Side-chain replacements in a minibinder against a Thermococcus sibiricus tRNA methyltransferase

The target is tRNA(Phe) 7-((3-amino-3-carboxypropyl)-4-demethylwyosine(37)-N(4))-methyltransferase from Thermococcus sibiricus, and the binder is a 93-residue minibinder.

Target sequence: MFLYEKNFDLQKKKALESLNDALEKGLVDSDIISLLNKINSLKNYFTTSSCSGRISIMQMPDLGDKLNAIWLGKWHREVKIEEVLDTINKHDGGMLWFMVHSPILHVSAKTLEDAVELLNLAMACGFKHSNIKSVSHKKLVVEIRSTERMDIPLGSDGELWVNESYLVKIVSMANLQLRRTKEKLRKLEDEIQKLKK

Starting binder sequence: GMLYPKLLSVEKIGETDEYAEFLYVADVDGRRKRVRVKILKSDPNFKKRVRFVELLKELLEKGISVTVEFEDEEDAVEDLAEDGFYDIKFEDN

A model of the two together, with the target as the first chain:
């Protein structure tokens, strides 16, 4: 028996305690709580981290300086152009970015066979960028990930490089991508019980 | 810090009455590393360990990204040995 199989039940217990603490603190996106509970109800799986898809607007001091970035807006829902415009008006320096991120789930599996089953199911549900995030002596982690992503520079140092007509179009595209991520999450939730053993 | 090699391939390169031998190839920060390992047939988990390696190969053939996690080569040797791999040899390209 591999060491990661021997330690699985203890690691799952610790992960569920951490998840419960995060739930009590309101740190888990409500849209995925049901999915997380269903995954964690499966004997051979547990979740370790999760993020539902989001639309965000960030201000970075320099190109790629995410460490010192400031979130001007962050939404796990569709947004209106007015909300985006109001958020952009808060920009006072650095690079201004409009971003969409797909959902990411990290799920530990008891065996590599279990990981492959989850991976295949996730890919069938539209999470085409899913991969094996970690194979180690201590854990087997599946990263469930889809393709939705936007990284659009809007301007720098108070100067916008785009007009409102363009913003309307990118907001519309961002909302469409977010809807697609929610459909994929719902499909995964509907299908996840196929992993019951 | 931790290293996250990306597996490029896994091949069975030999088998005797005593063991099966495999060659891993990984990309570590743009450099290819080759690792030979054996799984002893006397190991009660022999079939399970061989199946593990075969599943990794199948994932790679499908184009699925597989990342391994270890601190350095000494840690990787220790981890592999604890997981029942025998006669672990690193080869430089």

The site on the target takes in the N-terminal residues Met1, Phe2, Tyr4 and Glu5, a helix face running from Leu112 to Asn120, and a strand from Asn131 to Ser136 that leads on to His137 and Lys139. All structures and binding effects here are computed, so they are plausible estimates and not measurements.

Each candidate is made from the best design so far, called the parent, and is compared with it. Replacements always refer to the binder.

The first candidate is F52W/L59V, in the binder's first helix. Phe52 rests against target Phe2, Tyr4 and Leu112, and Leu59 against target Val116. With F52W/L59V introduced, predicted affinity falls, and the parent stays. Trp52 hydrogen-bonds to target Tyr4 and reaches Val135, but Val59 only grazes the target, and the binder's backbone hydrogen bonds to target Val135 are lost. A larger ring and a shorter aliphatic side chain may together shift how the binder sits.

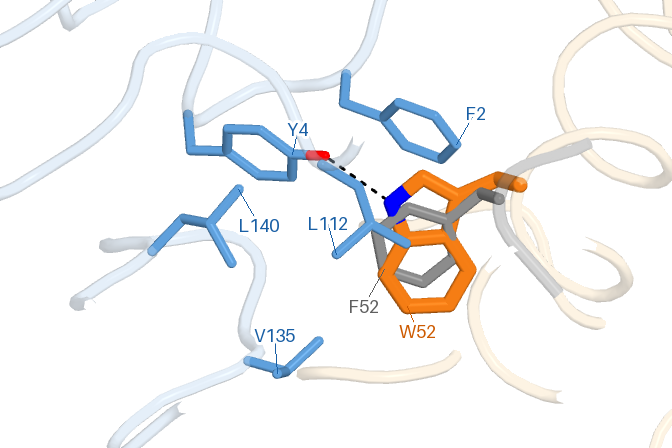
F52W among target Phe2, Tyr4, Leu112 and Val135, with the old side chain in gray, the new one in orange and target residues in blue. Here and below, any dashes link polar atoms that lie close in one sampled model; the text counts only contacts that most of the models share.

D79S/E82L changes Asp79, in the binder's second helix, and Glu82, in the loop after it. Both touch target His137, Glu82 with a hydrogen bond. The computed verdict is unchanged binding, and the pair is not kept. Ser79 hydrogen-bonds to target His137 while Leu82 lies against target Phe2, which suggests an even trade of interactions.

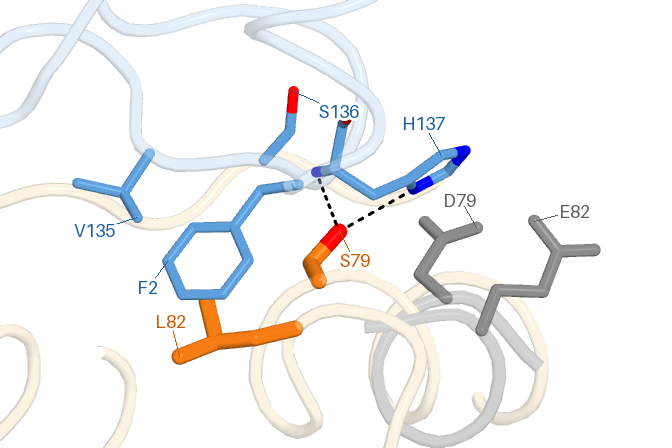
D79S/E82L near target Phe2, Ser136 and His137, with the old binder laid onto the new pose.

In I64N/D79F, the binder's loop residue Ile64 starts out against target Leu119 and Met123, and Asp79 against target His137. According to the prediction, this variant binds worse than the parent, so it is dropped. Asn64 keeps only target Leu119, Phe79 meets target Ser136 and His137, and binder Glu82 loses its hydrogen bond. The ring may gain too little here to offset the losses, though neither replacement is tested alone.

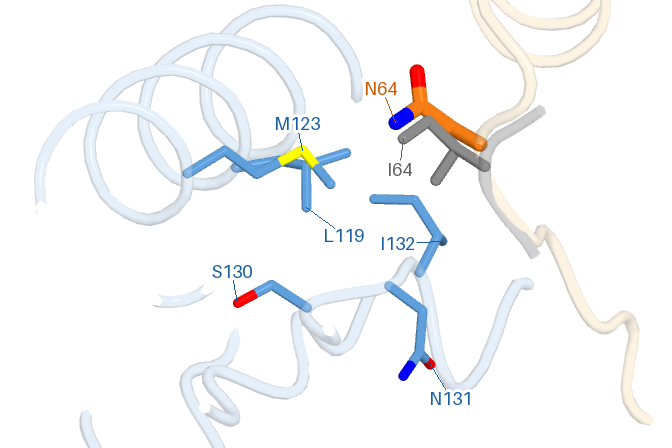
I64N beside target Leu119, Met123 and Ile132.

D83S replaces a binder loop aspartate that touches target Phe2 and hydrogen-bonds to His137. The variant's modelled binding parallels that of the parent, which is retained. Ser83 still touches target Phe2 but gives up the hydrogen bond, while binder Asp79 gains one to the backbone of target His137. The carboxylate at position 83 appears dispensable.

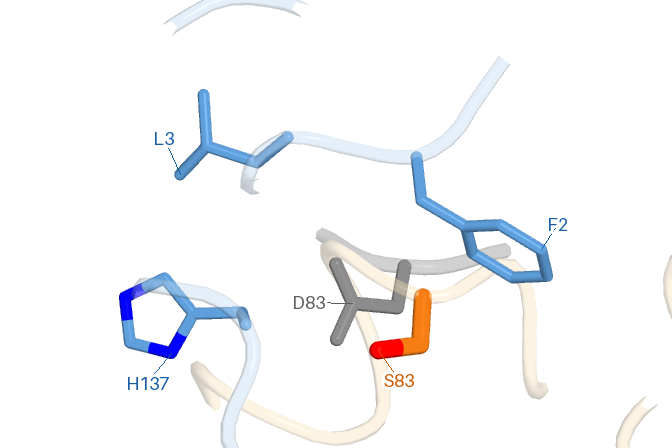
D83S with target Phe2, Leu3 and His137.

D17E/R49F/D83S combines that serine with replacements at binder Asp17, which has no lasting contact with the target, and Arg49, which brushes target Phe2. The combination makes predicted binding far weaker and is discarded. No reliable pose emerges, so contacts cannot explain the result. Since D83S alone is neutral, the cause probably involves the other replacements or the way they combine.

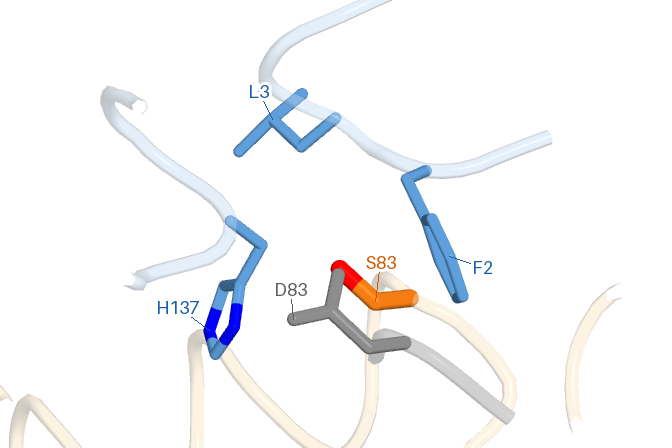
The D83S replacement of this candidate, near target Phe2, Leu3 and His137.

F52V/D83I alters binder residues that share target Phe2. Phe52 also touches target Tyr4 and Leu112, and Asp83 bonds to target His137. With F52V/D83I introduced, computed affinity drops steeply, and the parent stands. The binder cannot be placed with confidence. Valine plausibly leaves much of the phenylalanine's hydrophobic space empty, although Ile83 may also contribute.

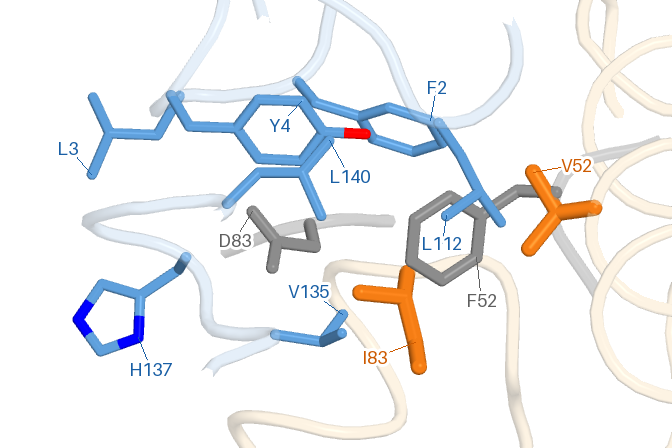
F52V/D83I amid target Phe2, Tyr4, Leu112 and His137.

N45Y/F52L/L59F changes binder Asn45, a loop residue in light contact with target Met1, along with Phe52 and Leu59, which cover the target from Phe2 and Tyr4 across to Leu112 and Val116. The prediction is for greatly weakened binding, and nothing is carried forward. Again there is no trustworthy pose. Every candidate that replaces Phe52 has lost ground, which suggests a close fit for phenylalanine, but each also carries other changes.

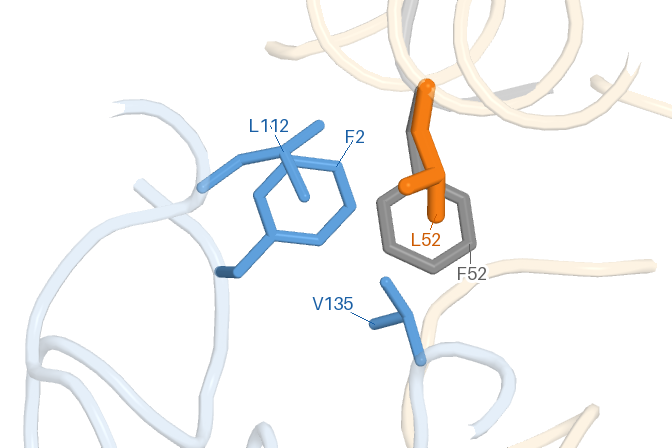
F52L by target Phe2, Leu112 and Val135, with the old binder superimposed on the new pose.

In I64S/V68F/E78S, binder Ile64 lies against target Leu119 and Met123, Val68 in the fourth strand only just reaches target Val135, and Glu78 makes no steady contact. According to the prediction, this variant binds far better than the parent, and it becomes the new parent. Phe68 packs against target Val135, whereas Ser64 merely skims target Leu119 and Ser78 stays clear of the interface. The likeliest explanation is that the ring fills space valine leaves open, though this candidate alone cannot assign the credit.

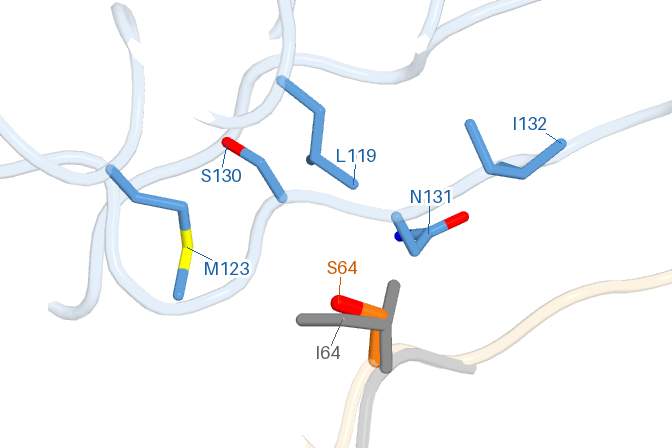
I64S next to target Leu119, Met123 and Ile132.

R49F/D79F/D83F puts phenylalanine at binder Arg49, which now grazes target Met1 and Phe2, at Asp79, which touches target His137, and at Asp83, which touches target Phe2. The variant's predicted binding matches the parent's, and it is not adopted. Phe49 meets target Phe2, Phe83 meets target Phe2 and Tyr4, and Phe79 lies along target Val135 to His137. However, binder Phe52 loses target Phe2, and binder Glu69 loses its salt bridge to target Lys139. The added rings may displace as much as they contribute.

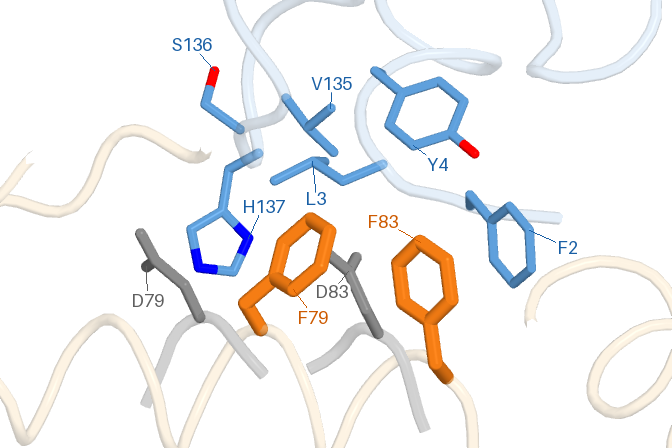
D79F/D83F with target Phe2, Tyr4, Val135 and His137.

L59A/E82N shortens binder Leu59, which sits against target Val116 and Ile132, and Glu82, which hydrogen-bonds to target His137. The pair makes modelled binding weaker and is set aside. Ala59 scarcely reaches target Leu119 and Ile132, and Asn82 has no stable partner. Glu82 was replaced earlier without a net penalty, so lost hydrophobic packing at position 59 is the more probable cause.

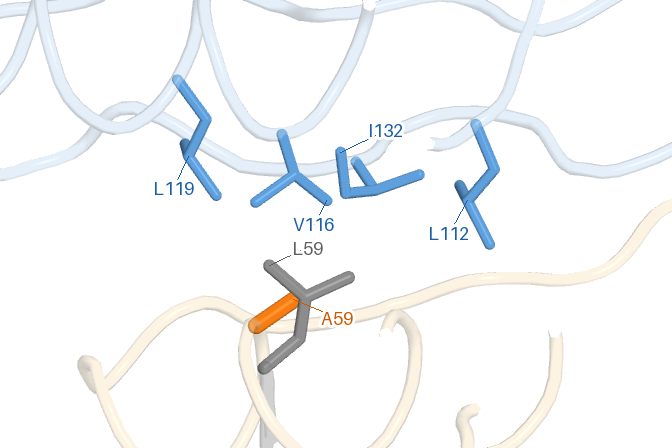
L59A facing target Leu112, Val116, Leu119 and Ile132.

In N45E/D79F, binder Asn45 begins in slight contact with target Met1, and Asp79 against target His137. With N45E/D79F introduced, predicted affinity rises, and this candidate becomes the parent. Glu45 hydrogen-bonds to the backbone of target Met1. Phe79 spreads over target Tyr4, Val135, Ser136 and His137, and both its backbone and binder Asp75 hydrogen-bond to that histidine. The earlier D79F candidates bring no gain and lack this ring's contact with target Tyr4, so its value may depend on its neighbors, and Glu45 may share the credit.

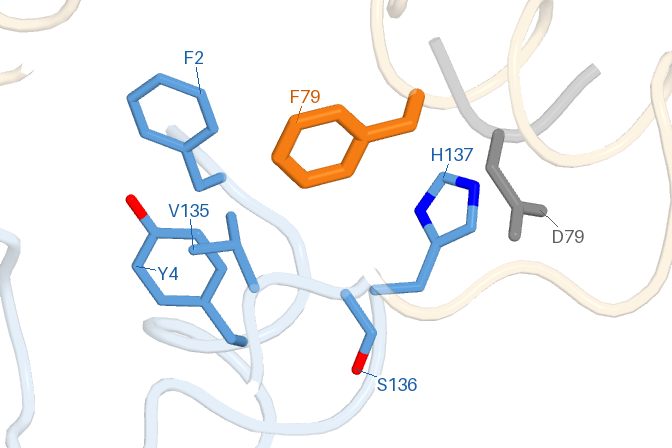
D79F among target Phe2, Tyr4, Val135, Ser136 and His137.

E45D/K48E changes binder Glu45, bonded to the backbone of target Met1, and Lys48, which touches target Phe2 and forms a salt bridge with Glu5. Binding is computed to be about the same, and the parent is kept. Asp45 preserves its hydrogen bond. Glu48 brings a like charge close to target Glu5 but bonds to the backbone of target Met1 and Phe2, which perhaps makes up for the salt bridge.

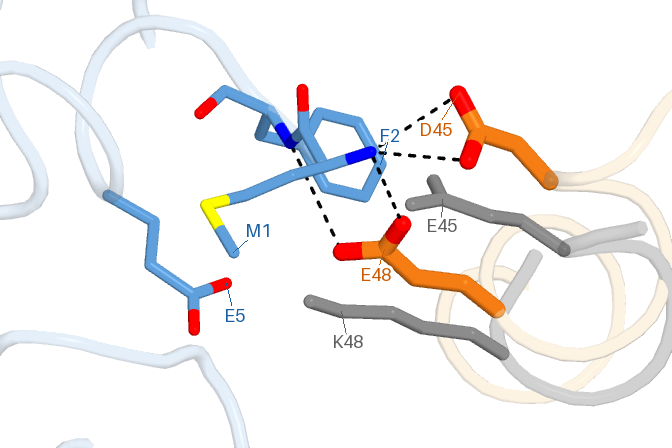
E45D/K48E near target Met1, Phe2 and Glu5.

K62N replaces a lysine in the binder's first helix that only brushes target Asn120. According to the prediction, the variant binds much like the parent, so Lys62 stays. Asn62 has no persistent contact with the target, and there seems to be little to lose at this edge of the site.

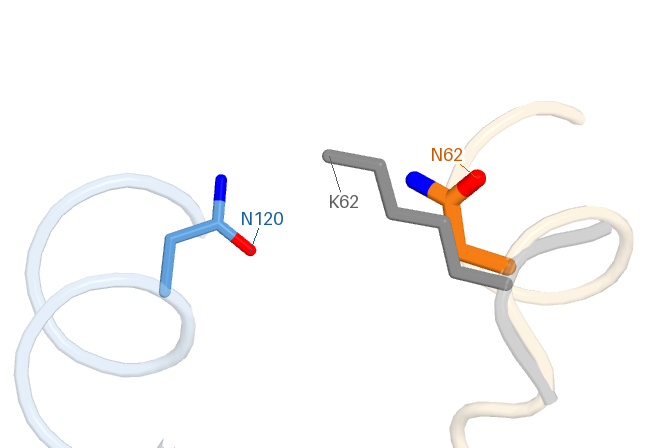
K62N beside target Asn120.

S65G/T67V falls where the binder pairs with the target's strand. Binder Ser65 makes a backbone hydrogen bond with target Ile132, and Thr67 does so with target Ile132 and Val135. The variant underperforms the parent in predicted binding and is rejected. Those backbone bonds survive, so the local contacts do not explain the decline. Glycine may loosen the segment, or the threonine hydroxyl may matter.

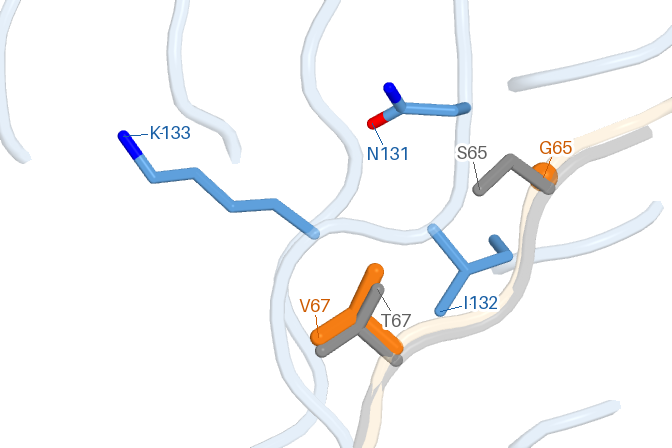
S65G/T67V alongside target Asn131, Ile132 and Lys133.

F68V returns binder Phe68, which packs against target Val135, to the starting valine. This makes expected binding far weaker, and Phe68 is retained. Val68 still touches target Val135, but binder Phe79 loses both target Tyr4 and Val135. This single replacement isolates the importance of Phe68, and it suggests that the ring both fills space and supports Phe79 against the target.

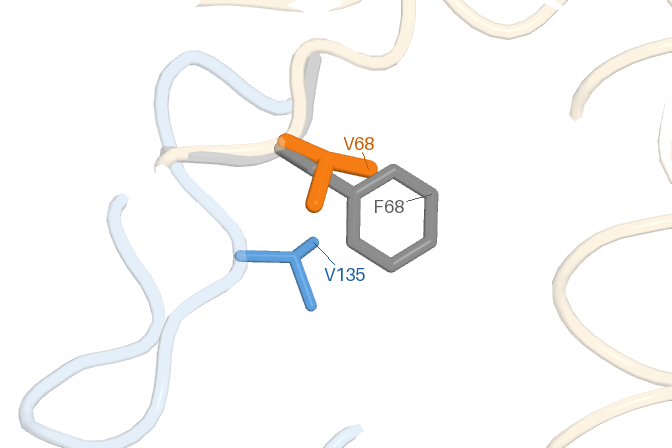
F68V with target Val135.

S65K replaces the binder serine whose backbone pairs with target Ile132. With S65K introduced, computed affinity rises slightly, and the variant takes over as parent. Lys65 keeps the same backbone bond and adds no contact, so the small gain has no evident explanation at the interface.

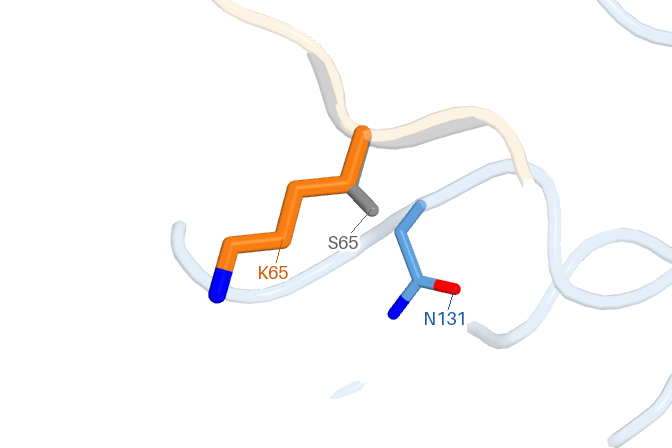
S65K next to target Asn131.

R51K/K62Y changes binder Arg51, which forms a salt bridge with target Glu113, and Lys62, at the fringe of target Asn120. The predicted result is weaker binding, and the parent remains. Lys51 keeps the salt bridge, and Tyr62 finds no steady partner. The contacts show no clear cause. Arginine's broader charged group may suit the glutamate better, or tyrosine may be poorly accommodated at the edge.

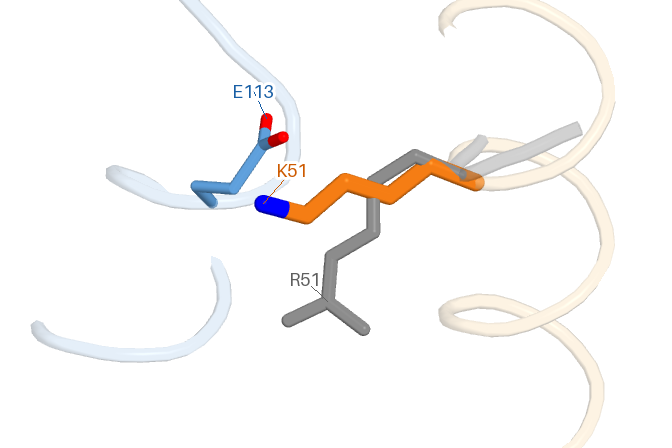
R51K opposite target Glu113.

In K62H/F79L, binder Lys62 lightly touches target Asn120, while Phe79 covers target Phe2, Tyr4, Val135, Ser136 and His137. According to the prediction, this variant binds far worse than the parent, and it is not kept. His62 makes no stable contact. Leu79 retains only target Ser136 and His137, and binder Asp75 loses its hydrogen bond to that histidine. Because K62N is neutral, the missing ring at position 79 is the likelier cause, though His62 cannot be excluded.

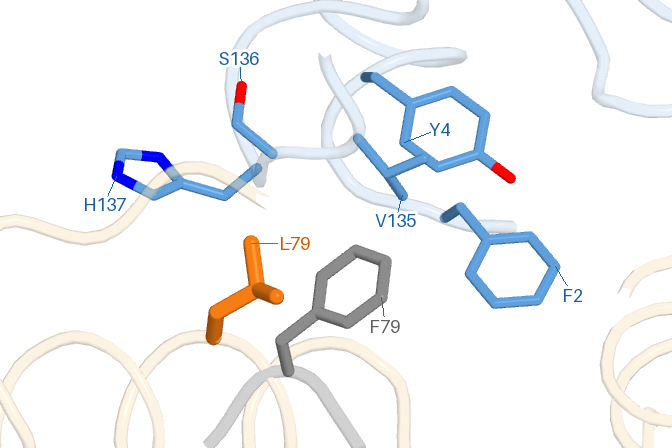
F79L amid target Phe2, Tyr4, Val135, Ser136 and His137.

T67L replaces the binder threonine whose backbone pairs with target Ile132 and Val135. The variant's modelled binding falls short of the parent's, so Thr67 stays. Leu67 makes the same backbone bonds, leaving the loss unexplained by contacts. Taken with the T67V candidate, this hints that the position favors a small, polar, strand-forming side chain over a purely hydrophobic one.

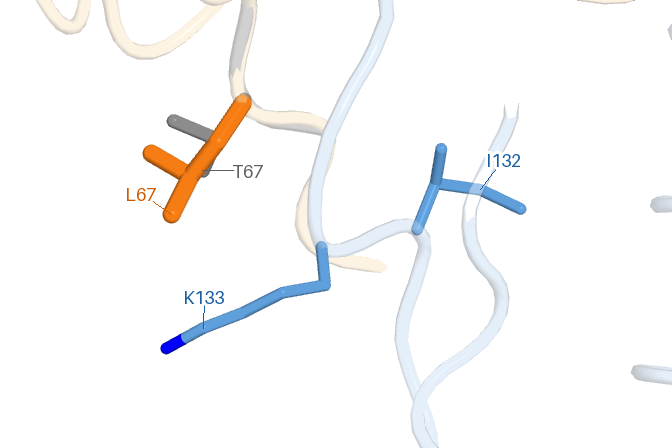
T67L by target Ile132 and Lys133.

The best design overall is the S65K candidate, which carries N45E/I64S/S65K/V68F/E78S/D79F relative to the start. It is predicted to bind far better than the starting binder, with a confidently modelled interface.

Final binder sequence: GMLYPKLLSVEKIGETDEYAEFLYVADVDGRRKRVRVKILKSDPEFKKRVRFVELLKELLEKGSKVTFEFEDEEDAVSFLAEDGFYDIKFEDN

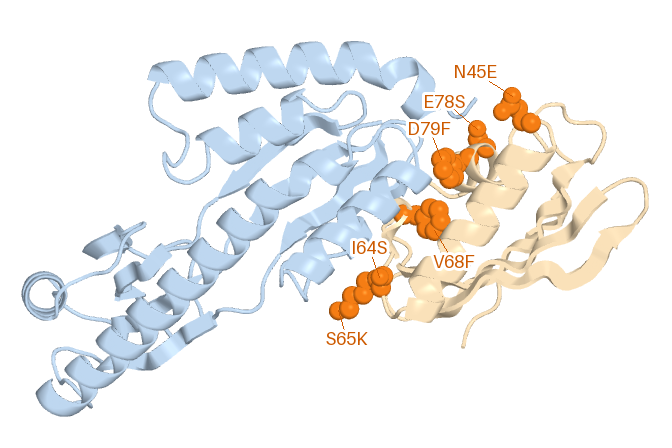
The whole final complex, with the target in pale blue, the binder in pale orange and the side chains that differ from the start as orange spheres.

Against this target, the predictions favor aromatic packing around target Val135 and the nearby Phe2 and Tyr4. Phenylalanine at binder position 68 has the firmest support, and phenylalanine at 79 appears to work with it, extending the packing to target His137. In the binder's first helix, they favor keeping Phe52 and Leu59, which join Leu55 and Leu56 in covering target Leu112, Val116 and Ile132, although that evidence comes from combined replacements. Binder positions 65 to 69 supply backbone pairing with the target strand, with threonine preferred at 67 and lysine slightly preferred at 65.

Around this core, the favored design keeps polar side chains: binder Glu45 at the backbone of target Met1, Lys48 at target Glu5, Arg51 at target Glu113 and Asp75 at target His137. Binder positions 45, 48, 62, 82 and 83 tolerate at least some change. The predictions argue against swapping the rings at 68 or 79 for smaller aliphatic groups, resizing Phe52, shortening Leu59 or making position 67 purely hydrophobic, and they show no benefit from crowding further rings around target Phe2.